Mutating a nanobody against a DUF357 domain-containing protein

Target, a DUF357 domain-containing protein: MDEKTRIEKDIIMFEENIKHINKKMLTNRQKKIVELASQYYEDTKYYTKKKDYFTAFGCVNYAHGLLDVILQTTTQRDEPYES

Starting nanobody, numbered sequentially along the chain: QVQLVESGGGSVQAGGSLRLSCAASGNISDILLFGWFRQAPGKEREGVAALTTIRGRTYYADSVKGRFTVSLDNAKNTVYLQMNSLKPEDTALYYCAAVDFAILDPLSNPGEYDYWGQGTQVTVSA

Predicted starting complex, target first:
């Protein structure tokens, strides 16, 4: 898998993961973090078009890191412990 | 709670210019994205331009690139849409919108904006 294809896969994954954010459960500070992640996602697309795959890969990984922290700290699953 | 009030619409001949203003008031410090949308008679509402408040990233519809410029004056809490080289097909009711959250495709997702102005009419005659 070449660099462009790997980056495009990470772009698609970001787009899917952000759909799992419930903005009603976020503080304003956390909303700003999601916005920052979205800006690095946009930078990823920009640098991919410029064929600067090293920079694009850095951007997309940072975007995922920011979003993952939000998902891990605000997403809860309502699962039974015992049956 | 955010209120948006548009102004600056009017009638102009093709090739002319107009600047729309969107004055924002209320709890505006949390707004992360402003958008401009338009709706022409008999057409669906379409995104025109958008601007993020943290980094000032701008988005433009292909139909307006190079002719329209969105900007924000933080001191006045006012978003502008400078419209140059106007064409009859730019005739529409123009709306300002805002939201306190990220939108990945800000021009194609009007339902994700929480606050809307009442609109200001732009009419471009041949």
């Amino acid at each position: 898998m070449d660099e462009k294809t790997r980056i495009e896969k990470d772009i698609i994954m970001f787009e899917e993961n952000i759909k799992h954010i419930n903005k009603k459960m976020l503080t304003n500070r956390q909303k700003k973090i999601v916005e920052l992640a979205s800006q690095y996602y946009e930078d990823t697309k920009y640098y991919t078009k410029k064929k600067d795959y090293f920079t694009a890969f850095g951007c997309v990984n940072y975007a995922h890191g920011l979003l993952d922290v939000i998902l891990q700290t605000t997403t809860q699953r309502d699962e039974p412990y015992e049956s | 709670q955010v209120q948006l009030v548009e102004s600056g619409g009017g009638s102009v001949q093709a090739g002319g210019s107009l600047r729309l203003s969107c004055a924002a008031s209320g709890n505006i410090s949390d707004i992360l994205l402003f958008g401009w949308f338009r709706q022409a008679p008999g057409k669906e509402r379409e995104g025109v331009a958008a601007l993020t408040t943290i980094r000032g990233r701008t988005y433009y519809a292909d139909s307006v690139k190079g002719r329209f410029t969105v900007s924000l004056d933080n001191a006045k809490n006012t978003v502008y849409l400078q419209m140059n080289s106007l064409k009859p097909e730019d005739t529409a009711l123009y709306y300002c919108a805002a939201v306190d959250f990220a939108i990945l495709d800000p021009l194609s997702n009007p339902g994700e904006y929480d606050y809307w102005g009442q609109g200001t009419q732009v009419t471009v005659s041949a």

Every structure and effect reported here was predicted by a model, and none was measured.

The first mutant changed the nanobody from L to K at position 32 in CDR1, and from A to E at position 102 and E to N at position 112 in CDR3. It was far less likely to bind, by the model, and the starting design remained the incumbent. No reliable complex emerged. Binder L32 had rested against target K31, K32 and E35, while binder A102 lay near target E35. Two new side chains may therefore have met like charges, though no mutation could be blamed individually.

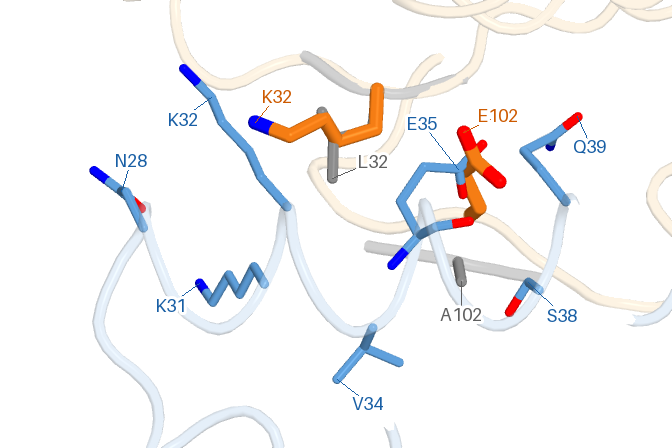
A to E at position 102 and L to K at position 32, overlaid on the earlier pose near target K31, K32 and E35, with old side chains gray, new ones orange and target residues blue. Only one of the repeated predictions is pictured each time, with dashes for its possible hydrogen bonds; only those that persist from model to model count as bonds in the text.

I to E at position 54 and R to T at position 57 in CDR2, with D to W at position 100 in CDR3, left the prediction about level and were not kept. The nanobody sat differently on the target. Its position 54 gave up packing against target K32 and E35, and positions 57 and 100 lost their salt bridges to target D43 and K31, respectively. The tryptophan lay across target K23, K31, V34 and E35, perhaps offsetting those losses.

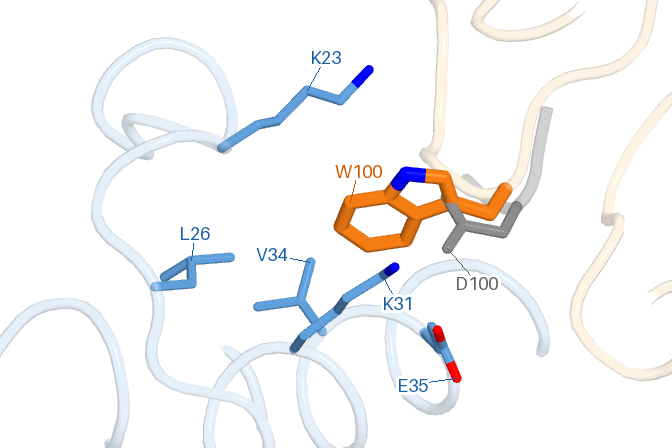
D to W at position 100 beside target K23, K31, V34 and E35, with the old binder overlaid on the new pose.

A CDR3 mutant combined V to D at position 99, F to D at position 101 and A to W at position 102. It was expected to bind about as well as the incumbent, which stayed. Binder F101 had occupied a largely nonpolar patch formed by target I21, K23, L26, K31 and V34. Its replacement touched target K23 and paired with K31, while the new tryptophan covered that whole patch, plausibly taking over the phenylalanine's job.

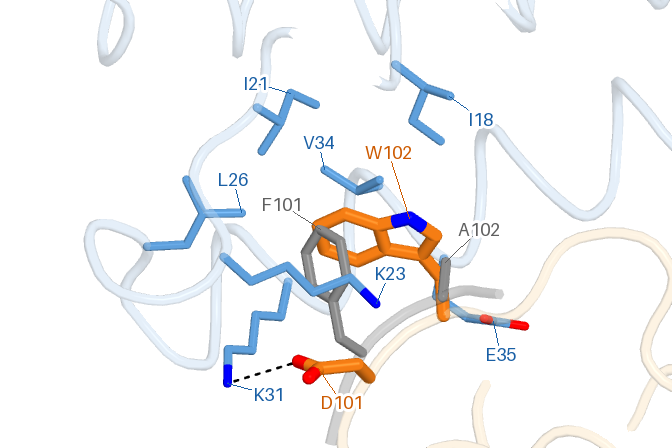
A to W at position 102 and F to D at position 101, with target I21, K23, L26, K31 and V34.

With V to D at position 99 alone, the modelled interface deteriorated sharply. The valine had only grazed target K23, so lost contacts did not explain why the model could no longer place the nanobody reliably. Aspartate may have disturbed the base of CDR3, a cost that the previous mutant's other changes could have masked.

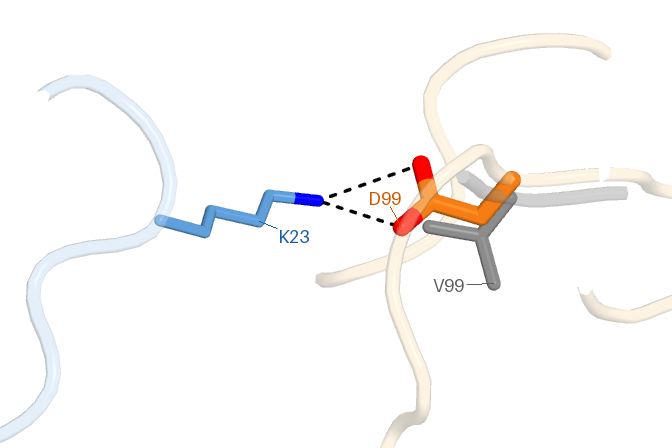
V to D at position 99 near target K23.

The next mutant carried S to G at position 29, R to Y at position 55 and E to K at position 112, one in each CDR. It came out far behind in the prediction, with no trustworthy complex. Binder R55 had formed a salt bridge with target D43, which tyrosine cannot replace. The new lysine may also have been repelled by target K23, and glycine may have loosened CDR1, but these effects could not be separated.

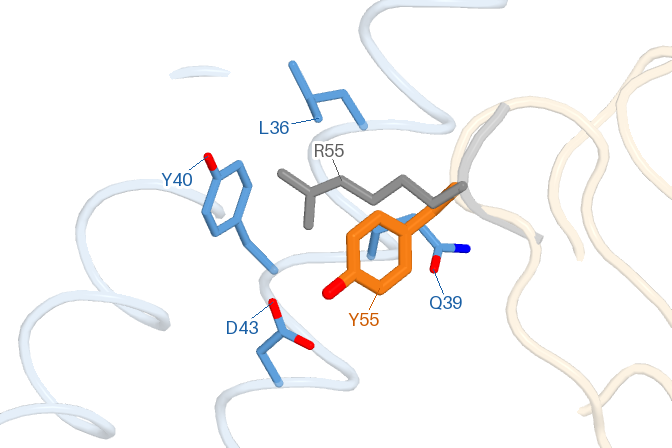
R to Y at position 55, overlaid on the earlier pose near target L36, Q39, Y40 and D43.

F to E at position 101 was expected to give a much weaker binder. The model found no dependable arrangement once the ring against target I21, L26 and V34 was gone. Target K23 and K31 might seem to invite an acid, but lysines also offer long hydrocarbon stems, and this patch apparently needed nonpolar cover. Here there was no neighbouring tryptophan to supply it.

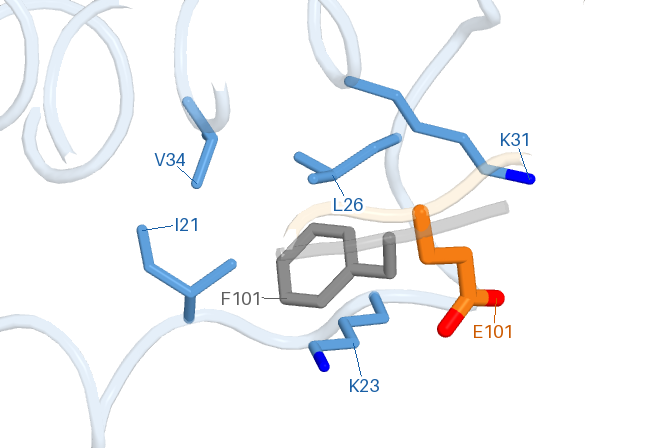
F to E at position 101 among target I21, K23, L26, K31 and V34.

R to H at position 55 in CDR2 made the nanobody far more likely to bind, by the model, and this mutant became the incumbent. The arginine had leaned on target Q39 and paired with D43. Histidine gave up that salt bridge but stayed against Q39, added packing against target L36 and made a hydrogen bond to target E35. Packing against E35 also passed from binder I54 to binder A102. A compact polar ring seemed to suit this stretch of helix better than a long, flexible cation.

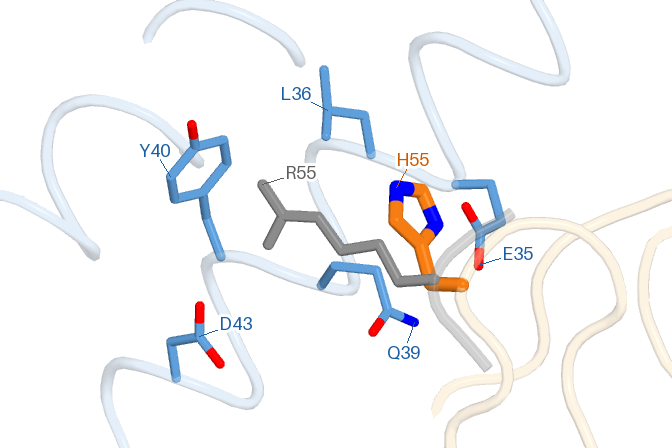
R to H at position 55 beside target E35, L36, Q39 and D43.

On that background, L to Q at position 32 fell far behind in the prediction and was dropped. The leucine had lain against target K31, K32 and E35, and with glutamine the nanobody's placement became uncertain. Although all three target residues are charged, the leucine was probably using their hydrocarbon portions. That reading also fitted the earlier mutant with lysine at this position.

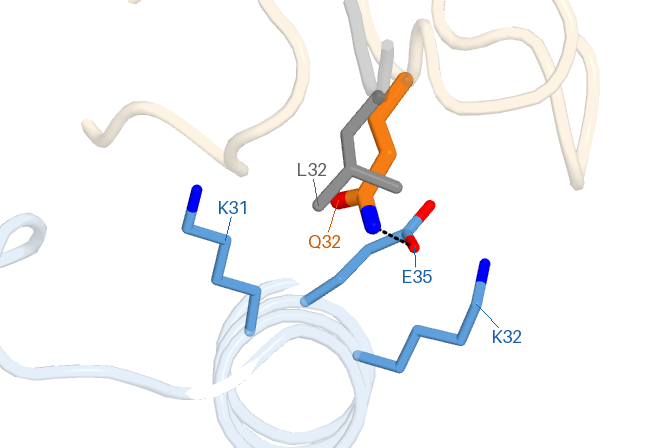
L to Q at position 32 next to target K31, K32 and E35.

After H to M at position 55, the modelled interface deteriorated badly, and histidine was retained. No credible complex was available to inspect. Methionine could in principle pack against target L36, but it could not reproduce the histidine's hydrogen bond to target E35. Nonpolar bulk alone thus appeared insufficient here, and the ring's shape, its polarity or both may have mattered.

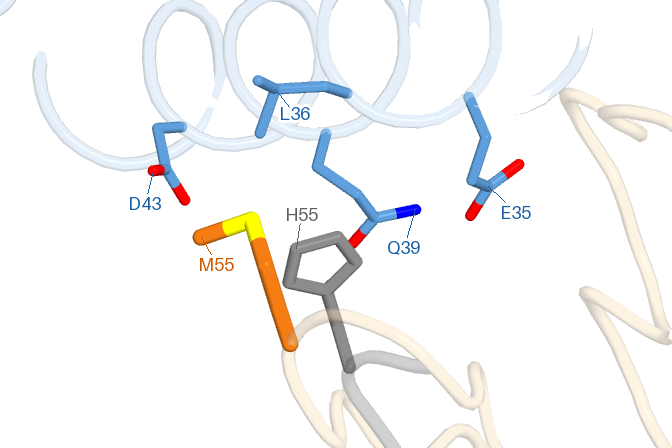
H to M at position 55 near target E35, L36 and Q39.

F to M at position 101 made little difference to the prediction, so the incumbent kept its phenylalanine. Methionine no longer packed against target I21 but still covered K23, L26, K31 and V34. Set beside the glutamate mutant, this suggested that the patch called for a sizeable hydrophobic side chain, which did not have to be aromatic.

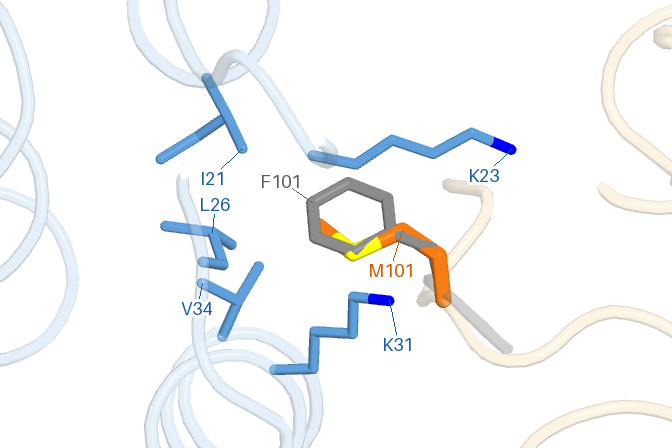
F to M at position 101 with target I21, K23, L26, K31 and V34.

The mutant with I to V at position 103 in CDR3 was expected to be a stronger binder and took over as the incumbent, with H55 still in place. Neither side chain made a consistent contact with the target. Nearby, however, binder D100 gained a salt bridge to target K23. Removing one methyl group may have let the loop settle a little differently, which would make the benefit indirect.

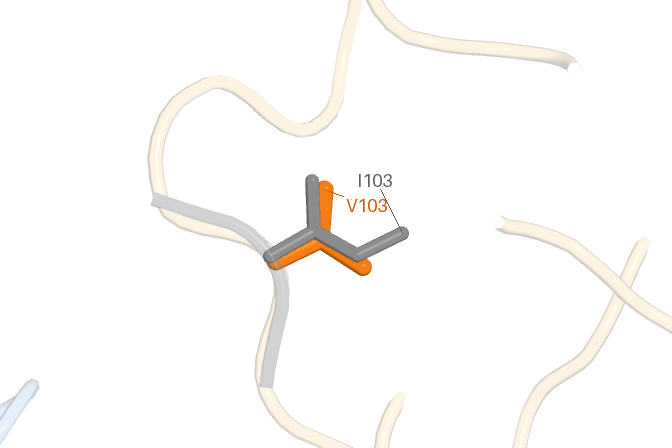
I to V at position 103, with no target residue close enough to be drawn.

With I to L at position 54 in CDR2, the nanobody was about as likely to bind as before, by the model, and the mutation was not adopted. Both side chains rested against target K32. They have the same size and similar hydrophobicity, and this contact seemed indifferent to where the chain branched.

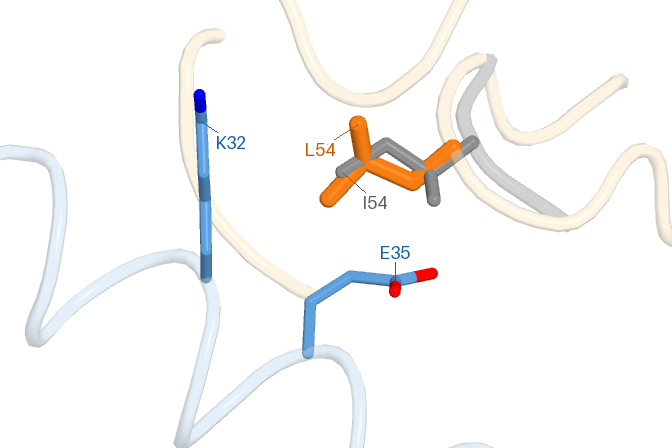
I to L at position 54 beside target K32 and E35.

H to R at position 55, V to T at position 99 and F to W at position 101 together came out far behind the incumbent in the prediction. Tryptophan covered the same target residues as phenylalanine, and threonine made no lasting contact. The restored arginine touched target L36 and hydrogen-bonded to Y40, but lacked the histidine's bond to E35. Around it, binder T52 and I54 gained hydrogen bonds to target Q39, while binder R57 and Y59 lost theirs to target Q39 and E42, respectively. The earlier comparison at position 55 made the reversion a reasonable suspect, though the other two mutations may have contributed.

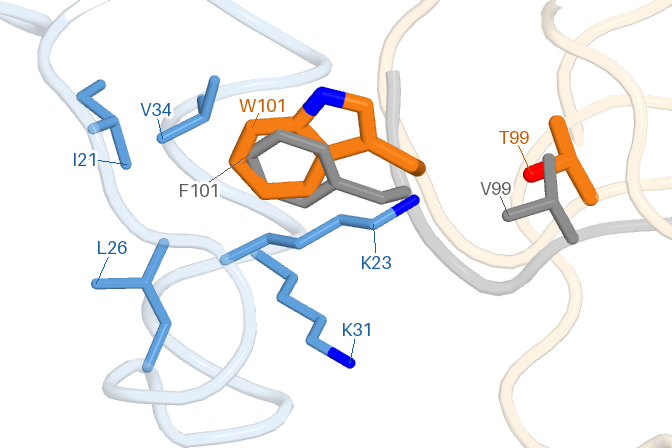
F to W at position 101 and V to T at position 99, with target I21, K23, L26, K31 and V34.

A to Y at position 102 was expected to weaken binding and was set aside. The alanine had sat against target E35. Tyrosine reached instead to target I18 and S38 and made a hydrogen bond to E42, but binder L104 lost its packing against target F14. The larger ring may have crowded the leucine, trading a useful hydrophobic contact for less valuable ones. The tryptophan tried here earlier had been able to use space vacated by binder F101.

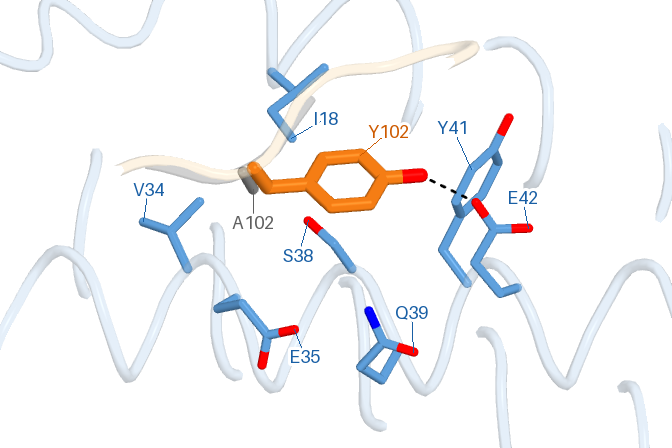
A to Y at position 102 near target I18, E35, S38 and E42.

By the model, T to H at position 52 in CDR2 left the nanobody far less likely to bind, and the incumbent stood. Threonine had only brushed target E35 and Q39, so its contacts gave little warning, yet the mutant yielded no convincing complex. There may simply have been too little room for a ring between the loop and the target helix.

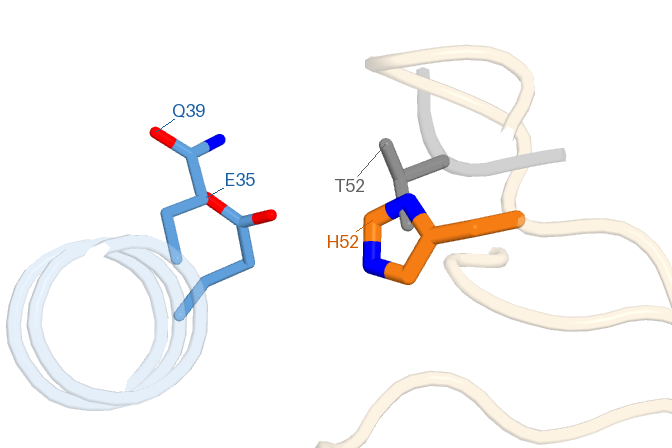
T to H at position 52 next to target E35 and Q39.

F to V at position 101 caused a large deterioration in the modelled interface and was discarded. Valine still touched target K23 and K31 but no longer packed against I21, L26 or V34. Binder A102 picked up contacts with target K23 and V34, whereas binder D100 and D114 both lost their salt bridges to K23, and binder D30 stopped packing against target N28. Unlike methionine, valine was probably too short to fill the patch, with consequences for the charge pairs around it.

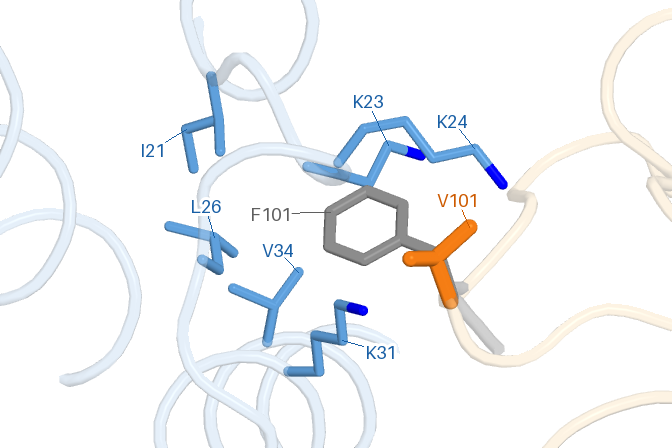
F to V at position 101 among target I21, K23, L26, K31 and V34.

Another mutant combined I to V at position 28 and L to R at position 33 in CDR1 with E to D at position 112 in CDR3. It came out ahead in the prediction and became the incumbent. Binder L33 had made no regular contact, but the arginine formed a salt bridge with target E35 and a hydrogen bond with S38. Binder R57 exchanged packing against target E42 for a salt bridge to it, and binder A102 gained contact with target V34. Positions 28 and 112 did not consistently touch the target before or after. The arginine offered the most visible explanation, although no mutant tested it alone.

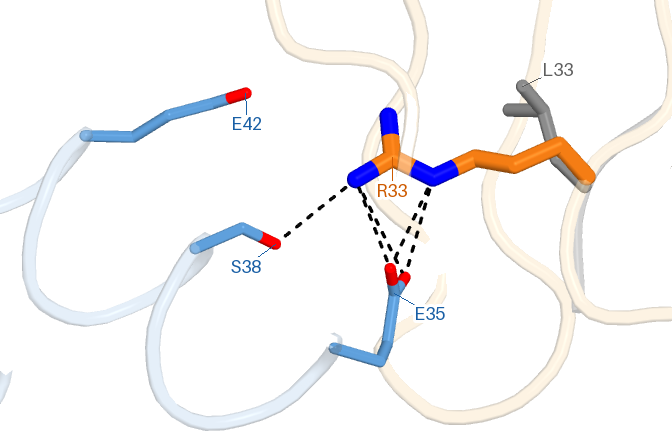
L to R at position 33 beside target E35, S38 and E42.

That mutant was the best design overall. It carried V28, R33, H55, V103 and D112, had a confidently modelled interface, and was expected to be a much stronger binder than the starting nanobody.

Final nanobody: QVQLVESGGGSVQAGGSLRLSCAASGNVSDILRFGWFRQAPGKEREGVAALTTIHGRTYYADSVKGRFTVSLDNAKNTVYLQMNSLKPEDTALYYCAAVDFAVLDPLSNPGDYDYWGQGTQVTVSA

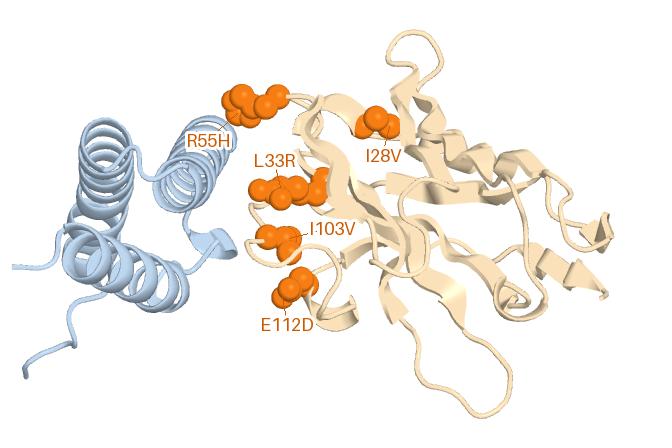
The whole final complex, with the target pale blue, the binder pale orange and the side chains that differ from the start as orange spheres.

Taken together, the predictions favored a binder that covered two hydrophobic patches with CDR3. Binder F101 lay over target I21, L26 and V34 and against K23 and K31, and methionine served about equally well there. Binder L104, which was never mutated, covered target F14, I18 and Y41. In CDR1, leucine at position 32 was preferred to a polar side chain against target K31, while either isoleucine or leucine suited position 54 against target K32.

Around these contacts, the favored design matched the target's charges. Binder D100 and D114 faced the basic area around target K23 and K31, and binder R33 and R57 faced the acidic run of E35, E42 and D43, with binder Y59 adding a hydrogen bond to E42. Histidine was the best residue tried at position 55, against target L36 and Q39, although its hydrogen bond to E35 was not among the final contacts. Valine was preferred at position 103 despite making no steady contact.

The predictions argued against a short or charged residue at position 101 unless a neighbour covered the patch, against added bulk at position 52 or at position 102 beside F101, and against aspartate on its own at position 99. A nearby target lysine was not reason enough to replace a hydrophobic side chain with an acid.